Tuning a nanobody against an Hpt domain

The nanobody in this tutorial covers a patch of an Hpt domain-containing protein from Fundidesulfovibrio. The patch spans neighbouring helices and a short, glycine-rich loop, and it mixes small hydrophobic side chains with charged ones. All structures and binding effects described here are computed, and none has been measured.

Target: MDINRVPQALRPLLPEFVASGRETLARVREAVAAGEWEAARKAAHALKGSCQLFQLRELGEAARLAEEALLRGEGAREELREFEELLEAVASGK

Starting nanobody: QVQLVESGGRLVQTGGSLRLSCAASGDIFSIETVGWFRQAPGKEREFVAAIDWDDGRTYYADSVAGRFTISRDNAKNTVALQMNSLKPEDTAIYYCAAKSKYSTDIRYGYWGQGTQVTVSS

The predicted pose of the binder on its target:
């Protein structure tokens, strides 16, 4: 994942982006665990929007795939794991 | 092909504690997530807590966070719900439920028969 694509003005906000992404991911997982389809889908949609703003394409694609799985009534477990791995790579500068 | 049997429900006083147990049998290797739900008379069934079978992540409804703890004993194929600081609002039939890792469905596919918890004022 290429963090150099992040707009220069937004790079100082990457730590807040990562923290917000972790919190939103937890909300998606909680909604999935509760079987609450609409709440899970809405939270996954929010993840996608933030990733697009920061131009983190692989992360945004994982969020999009998770949202699409939830739209089909699926739990999106693999998609959420991929998102988490990519998010932690951003956190470590990779 | 997973069977779930709850136990431990009884009458307790407000402020008391109670531990529920859910015994899983059958195709236990197909389990992805085990959850607890509850249903009070005249209300819809609501989520209480869940635990992921493989990585041990736990999830709690806001109404029980900090008071209830879900845990797993893999040696006995059981899931427990420790309920502390009980309130009359916690009165309900408590159900154990499981999701299969072979199903992509967000819904829980296996359900126990329930155990009654009554919290007196």
């Amino acid at each position: 994942m290429d963090i150099n694509r992040v707009p220069q003005a937004l790079r100082p906000l990457l730590p807040e982006f990562v923290a917000s992404g972790r919190e939103t991911l937890a909300r998606v997982r909680e909604a999935v665990a509760a079987g609450e389809w609409e709440a899970a889908r809405k939270a996954a949609h929010a993840l996608k929007g933030s990733c697009q703003l920061f131009q983190l394409r692989e992360l945004g694609e994982a969020a999009r795939l998770a949202e699409e799985a939830l739209l089909r009534g699926e739990g999106a477990r693999e998609e959420l794991r991929e998102f988490e791995e990519l998010l932690e790579a951003v956190a470590s500068g990779k | 092909q997973v069977q779930l049997v709850e136990s431990g429900g009884r009458l307790v006083q407000t402020g008391g504690s109670l531990r529920l147990s859910c015994a899983a049998s059958g195709d236990i290797f197909s389990i992805e997530t085990v959850g607890w739900f509850r249903q009070a008379p005249g209300k819809e069934r609501e989520f209480v807590a869940a635990i992921d079978w493989d990585d041990g992540r736990t999830y709690y409804a806001d109404s029980v966070a900090g008071r209830f703890t879900i845990s797993r004993d893999n040696a006995k194929n059981t899931v427990a719900l420790q309920m502390n600081s009980l309130k009359p609002e916690d009165t309900a039939i408590y159900y154990c439920a499981a999701k299969s890792k072979y199903s992509t469905d967000i819904r829980y596919g296996y359900w126990g028969q329930g155990t009654q918890v009554t919290v007196s004022s």

Numbering runs sequentially along each chain, with no antibody scheme. Residues belong to the binder unless marked as the target's.

At the start, F47, Y59 and Y108 gather around target A33, and K99 hydrogen-bonds to the backbone of target V32. E32 and D52 meet target R77, R57 pairs with target E84, and T104 and I106 in CDR3 follow the target loop. Each design is made from the best design so far and compared with it.

1. What does T33S/I106G do? T33 grazes target R77, while I106 rests against target V32, W37 and G73 and shares a backbone hydrogen bond with that glycine. Result: The design scores far below the start and has no reliable binding pose. Lost hydrophobic contact could be responsible, but neither swap is tested alone.

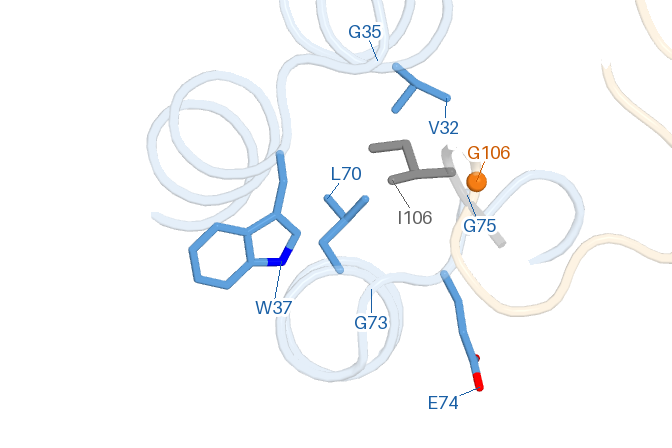
I106G overlaid on the earlier pose near target V32, W37 and G73, with the old side chain gray, the new one orange and target residues blue. In every panel, a dashed line is a polar contact in that particular model; the text follows the consensus of the predictions, so the two can differ.

2. How does D54S fare? D54, in CDR2, only brushes target R77. Result: Computed binding goes down sharply, and the binder's placement becomes uncertain. The negative charge may help near that arginine, though so faint a contact hardly explains the size of the drop.

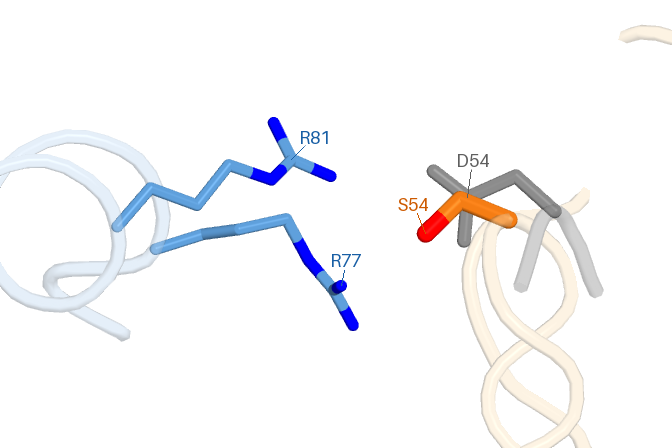
D54S overlaid on the earlier pose, with target R77 and R81.

3. What follows from Y59R/T104S? Y59 lies across target R29, E30 and A33. T104 leans on target E74 and makes a backbone hydrogen bond with target G75. Result: The pair is predicted to be very damaging, leaving no trustworthy pose. Losing the flat ring at 59 is a plausible cause, but the serine may contribute.

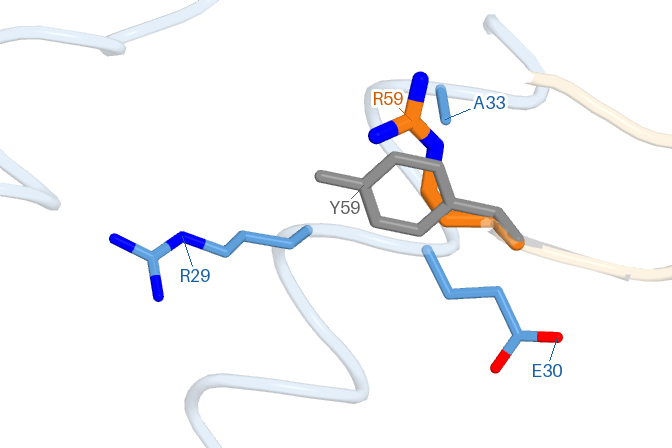
Y59R overlaid on the earlier pose beside target R29, E30 and A33.

4. Does K101L make a difference? K101, in CDR3, has no steady contact with the target. Result: The swap is predicted to be tolerated, with no real gain, and is not kept. The leucine finds no partner either, and a new salt bridge between D54 and target R77 brings no net benefit.

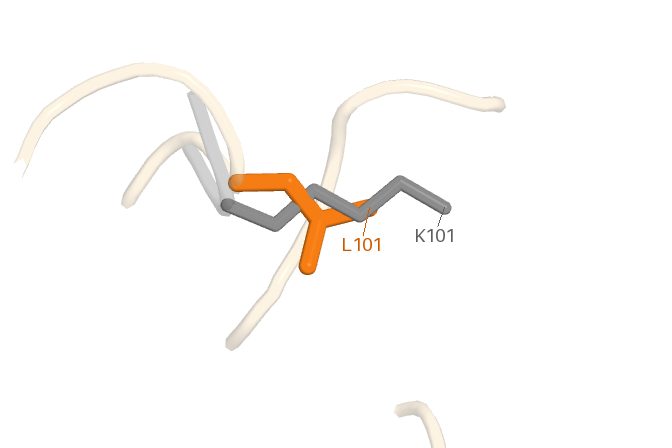
K101L, with no target residue close enough to draw.

5. What about reversing a charge with D52R? D52 forms a salt bridge with target R77. Result: The design scores below the start and cannot be placed with confidence. A long, positive side chain is probably unwelcome near target R29 and R77.

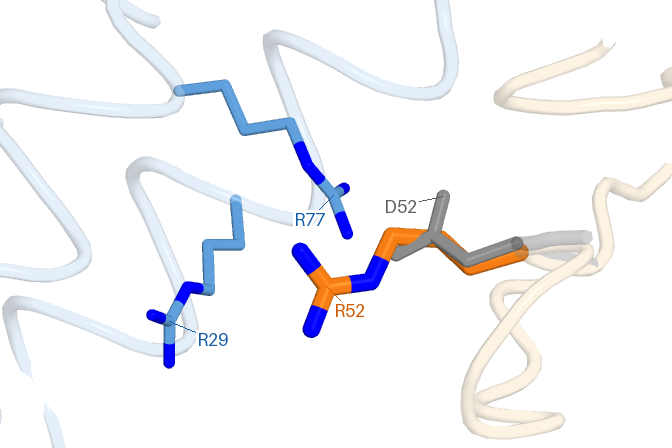
D52R with target R29 and R77.

6. How does T104R compare? T104 sits against target E74, its backbone bonded to target G75. Result: Computed binding goes up, and this becomes the best design so far. R104 keeps those contacts and adds salt bridges to target E74 and E79, while I106 now also touches target G75. Reaching these acidic side chains probably outweighs the like charge of nearby target R72.

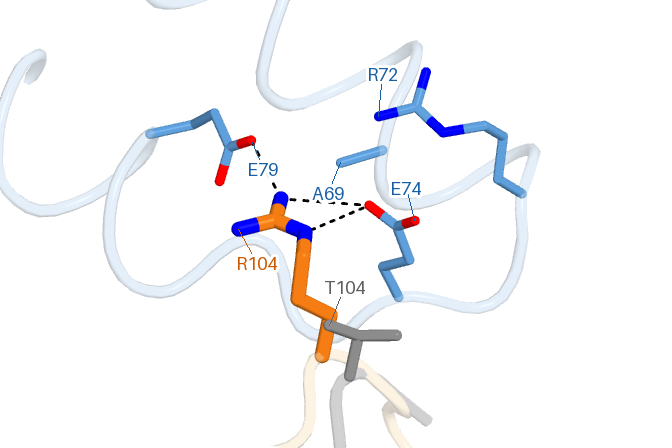
T104R among target A69, R72, E74 and E79.

7. What happens with G56R/I106G? G56, in CDR2, makes no lasting target contact. I106 lies against target V32, W37, G73 and G75, with its backbone bonded to the target at G73. Result: The pair is predicted to be advantageous and is carried forward. G106 keeps only the backbone bond, R56 has no steady partner, and D52 loses its salt bridge with target R77. The contacts do not explain the gain, and neither swap can take the credit. Still, glycine at 106 is workable in this background, so design 1 was no general verdict on it.

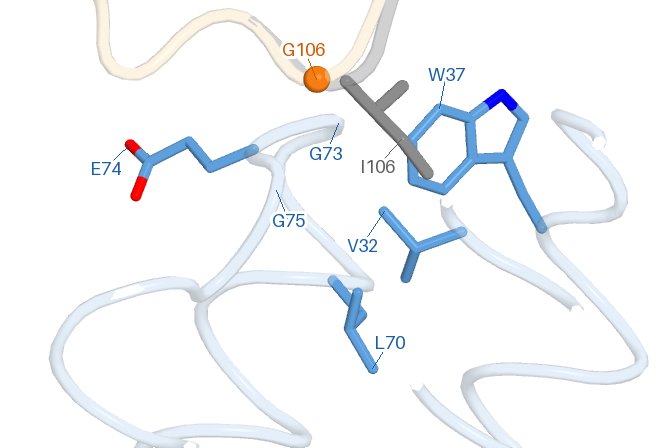
I106G near target V32, W37, G73 and G75.

8. Where does E32Y/Y59V/R104K/D105S lead? E32 forms a salt bridge with target R77, and Y59 covers target R29, E30 and A33. R104 pairs with target E74 and E79, and D105 skims target G73 and G75. Result: The design scores far below the best design so far, with no dependable pose. Several parts of the interface change at once, so this says little about whether lysine could serve at 104.

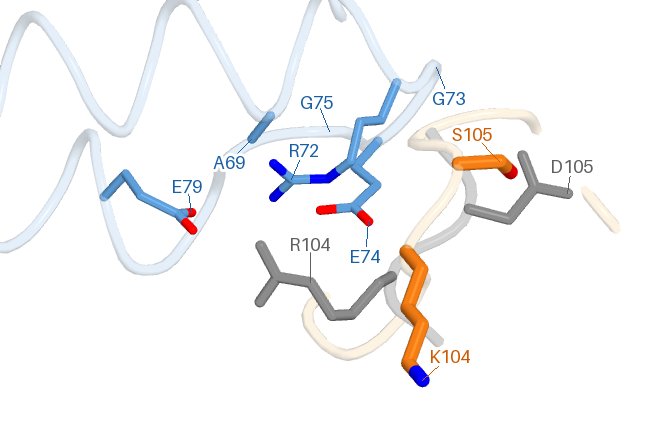
R104K/D105S overlaid on the earlier pose near target R72, G73, E74, G75 and E79.

9. Does D55G matter? D55, in CDR2, has no stable partner on the target. Result: Computed binding holds about level, and the swap is left behind. The glycine makes no steady contact either, which suggests that this side chain contributes little.

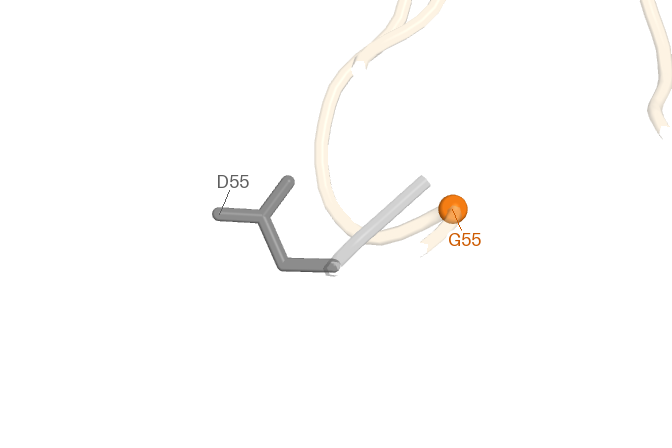
D55G, with the old binder overlaid on the new pose and no target residue close enough to draw.

10. What comes of Y59K/G106R/R107V/Y108H? Y59 rests on target R29, E30 and A33, and R107 grazes target W37. G106 and Y108 hydrogen-bond to the target backbone at G73 and A33, respectively. Result: The combination is predicted to be severely damaging, and no clear pose emerges. Replacing both tyrosines around target A33 may undo that part of the interface, though no single swap can be blamed.

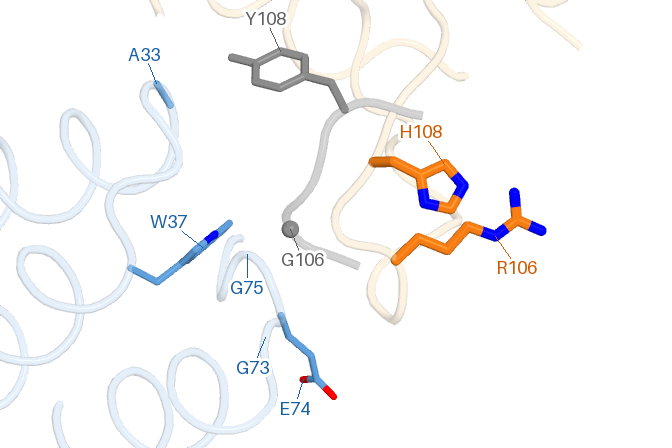
G106R/Y108H overlaid on the earlier pose near target A33, W37 and G73.

11. How does D54G/Y59N turn out? D54 now has no steady target contact, whereas Y59 still spans target R29, E30 and A33. Result: Computed binding goes down steeply, and the pose is unresolved. The contacts point toward the lost tyrosine, but design 2 is a reason to suspect position 54 too.

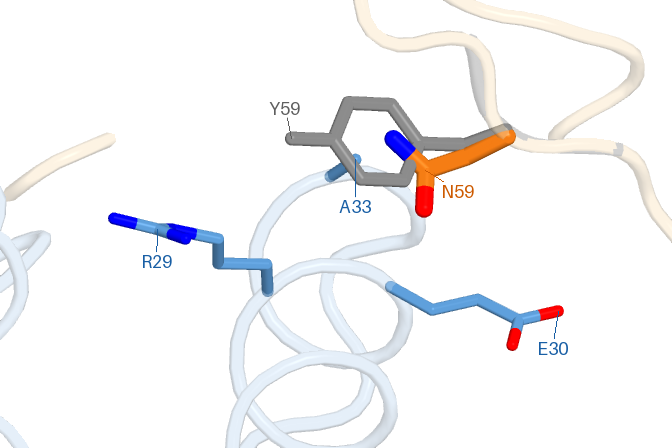
Y59N overlaid on the earlier pose beside target R29, E30 and A33.

12. What is the effect of R104Y? R104 forms salt bridges with target E74 and E79 and a backbone hydrogen bond with target G75. Result: This scores well below the best design so far. The tyrosine only skims target G73, E74 and G75, and those bonds are gone. Bulk apparently cannot stand in for a flexible, positive side chain here.

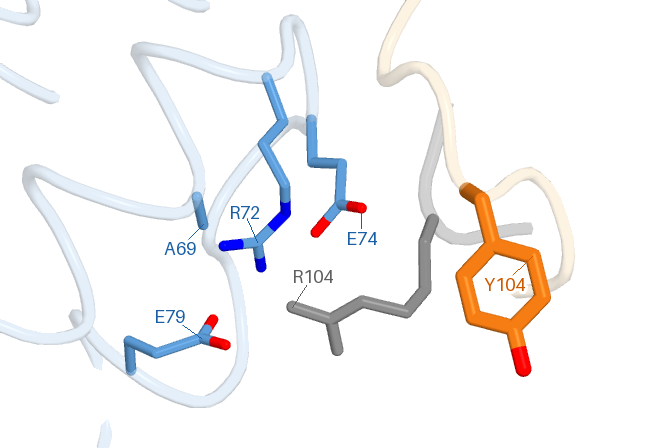
R104Y with target A69, R72, E74 and E79.

13. What does the longer acid of D52E do? D52 has had no steady target contact since design 7. Result: The swap is predicted to be tolerated but no better, so it is not kept. E52 just reaches target R29. Unlike the arginine of design 5, it preserves a negative charge, which probably suits this basic neighbourhood.

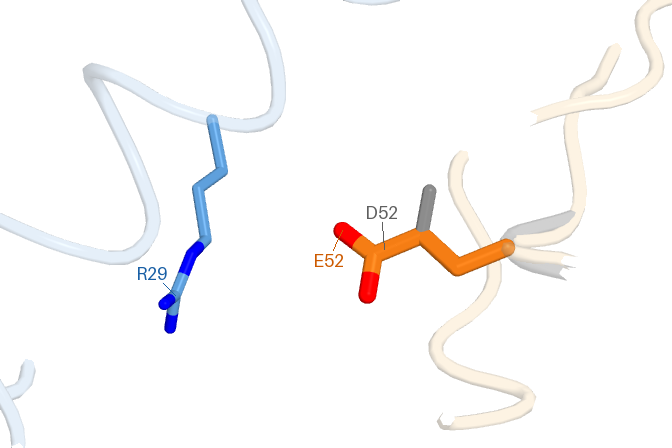
D52E with target R29.

14. What if R104T restores the starting residue? R104 links to the side chains of target E74 and E79 and to the backbone of target G75. Result: Computed binding goes down by a wide margin. T104 merely brushes target G73 and E74, and K99 loses its hydrogen bond to target V32. Threonine held the backbone bond at the start, so CDR3 may lean more heavily on the arginine now that I106 is gone.

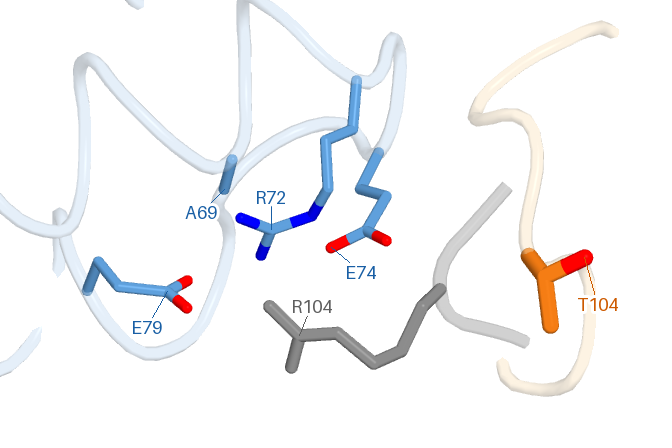
R104T with target A69, R72, E74 and E79.

15. What does I28T/K101L bring? I28, in CDR1, makes no steady target contact, and K101 now lightly touches target R77. Result: The design scores about level with the best design so far, which stays in place. T28 has no partner and L101 touches target R77 just as lightly, so the interface hardly changes.

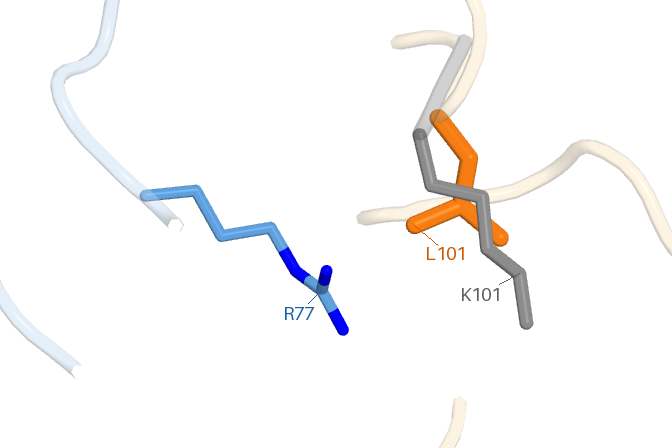
K101L with target R77.

16. How does Y59N behave alone? The tyrosine lies over target R29, E30 and A33. Result: The swap is predicted to be highly damaging, with no credible pose. It is enough by itself to produce a drop like that of design 11. A small amide probably cannot cover the helix as the ring does, which fits the poor showing of the designs with arginine, valine or lysine here.

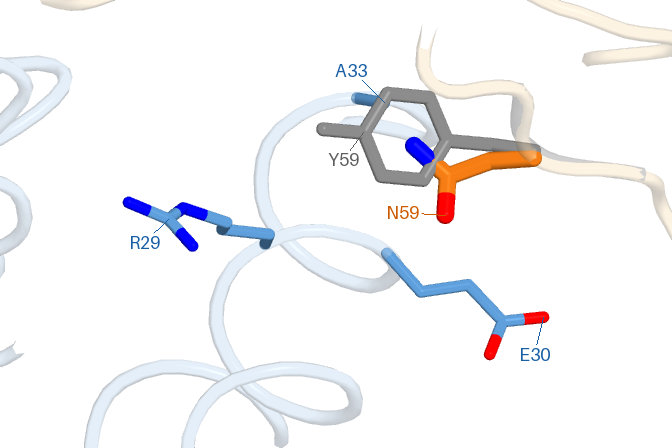
Y59N overlaid on the earlier pose, with target R29, E30 and A33.

17. What about I28T on its own? I28 has no lasting contact with the target. Result: Computed binding is essentially unchanged, and the swap is set aside. The threonine also stays clear, as expected for a position outside the interface.

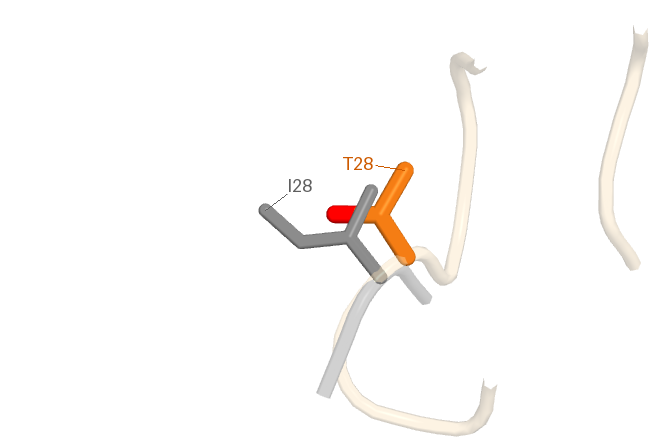
I28T, with no target residue near enough to draw.

18. What does A50I change? A50, in CDR2, makes slight contact with target A33. Result: The design scores far below the best design so far and lacks a settled pose. A branched side chain probably crowds the space where F47, Y59 and Y108 meet that alanine.

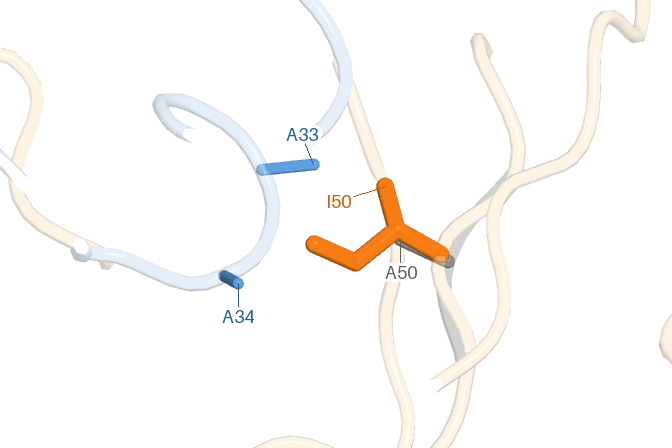
A50I overlaid on the earlier pose near target A33 and A34.

19. What is the outcome of I28T/D52E/K101L/Y102R? I28, D52 and Y102 have no steady target contacts, and K101 grazes target R77. Result: The combination is predicted to be advantageous and is kept. L101 now rests against target R77 and E52 brushes target R29, while T28 and R102 have no steady partners. Only Y102R is new, the others having been neutral earlier, but it is never tested alone, so the gain may depend on the combination.

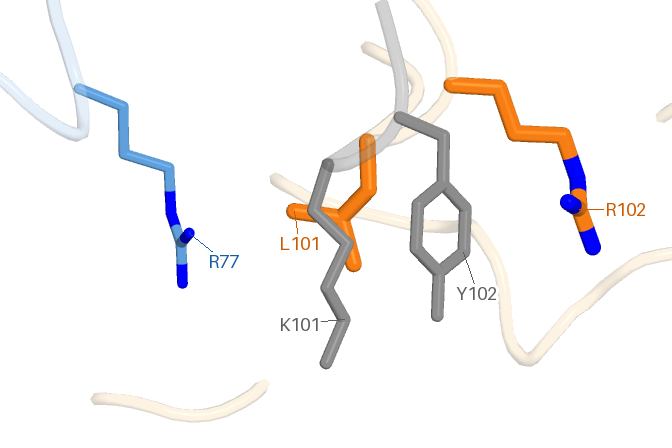
K101L/Y102R with target R77.

Design 19 is the best overall. It carries I28T/D52E/G56R/K101L/Y102R/T104R/I106G, scores far above the start and has a confidently predicted interface.

Final nanobody: QVQLVESGGRLVQTGGSLRLSCAASGDTFSIETVGWFRQAPGKEREFVAAIEWDDRRTYYADSVAGRFTISRDNAKNTVALQMNSLKPEDTAIYYCAAKSLRSRDGRYGYWGQGTQVTVSS

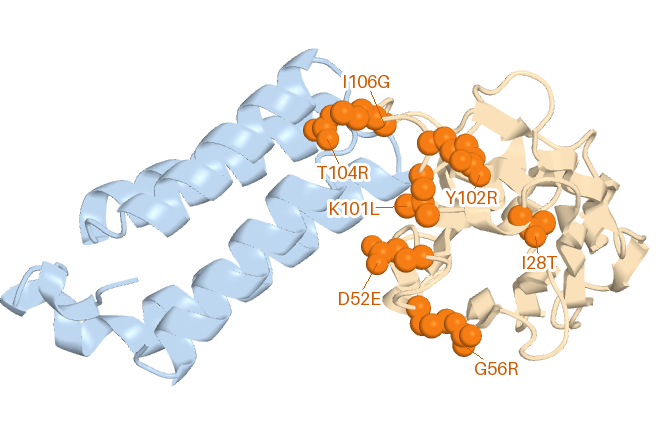
The final complex, with the target pale blue, the binder pale orange and side chains that differ from the start as orange spheres.

What does this target want from a binder? The predictions favor arginine at 104, where it ends up pairing with target E74, E78 and E79. They favor a CDR3 whose backbone, at 104 and 106, hydrogen-bonds to target G75 and G73. Position 106 can manage this as glycine, at least alongside R56 and R104.

On the helix bearing target A33, the predictions favor tyrosine at 59 and a small residue at 50. F47 and Y108 complete the aromatic cluster, and K99 and Y108 bond to the target backbone, though none of these is swapped alone. Around target R77, the favored design has an acidic E32 and a hydrophobic L101, with an acid also retained at 52. Positions 28 and 55 appear permissive.

The predictions argue against losing the ring at 59, adding bulk at 50, placing a positive charge at 52, or putting threonine or tyrosine at 104. They also suggest caution with D54, since even a residue with little contact can matter to computed binding.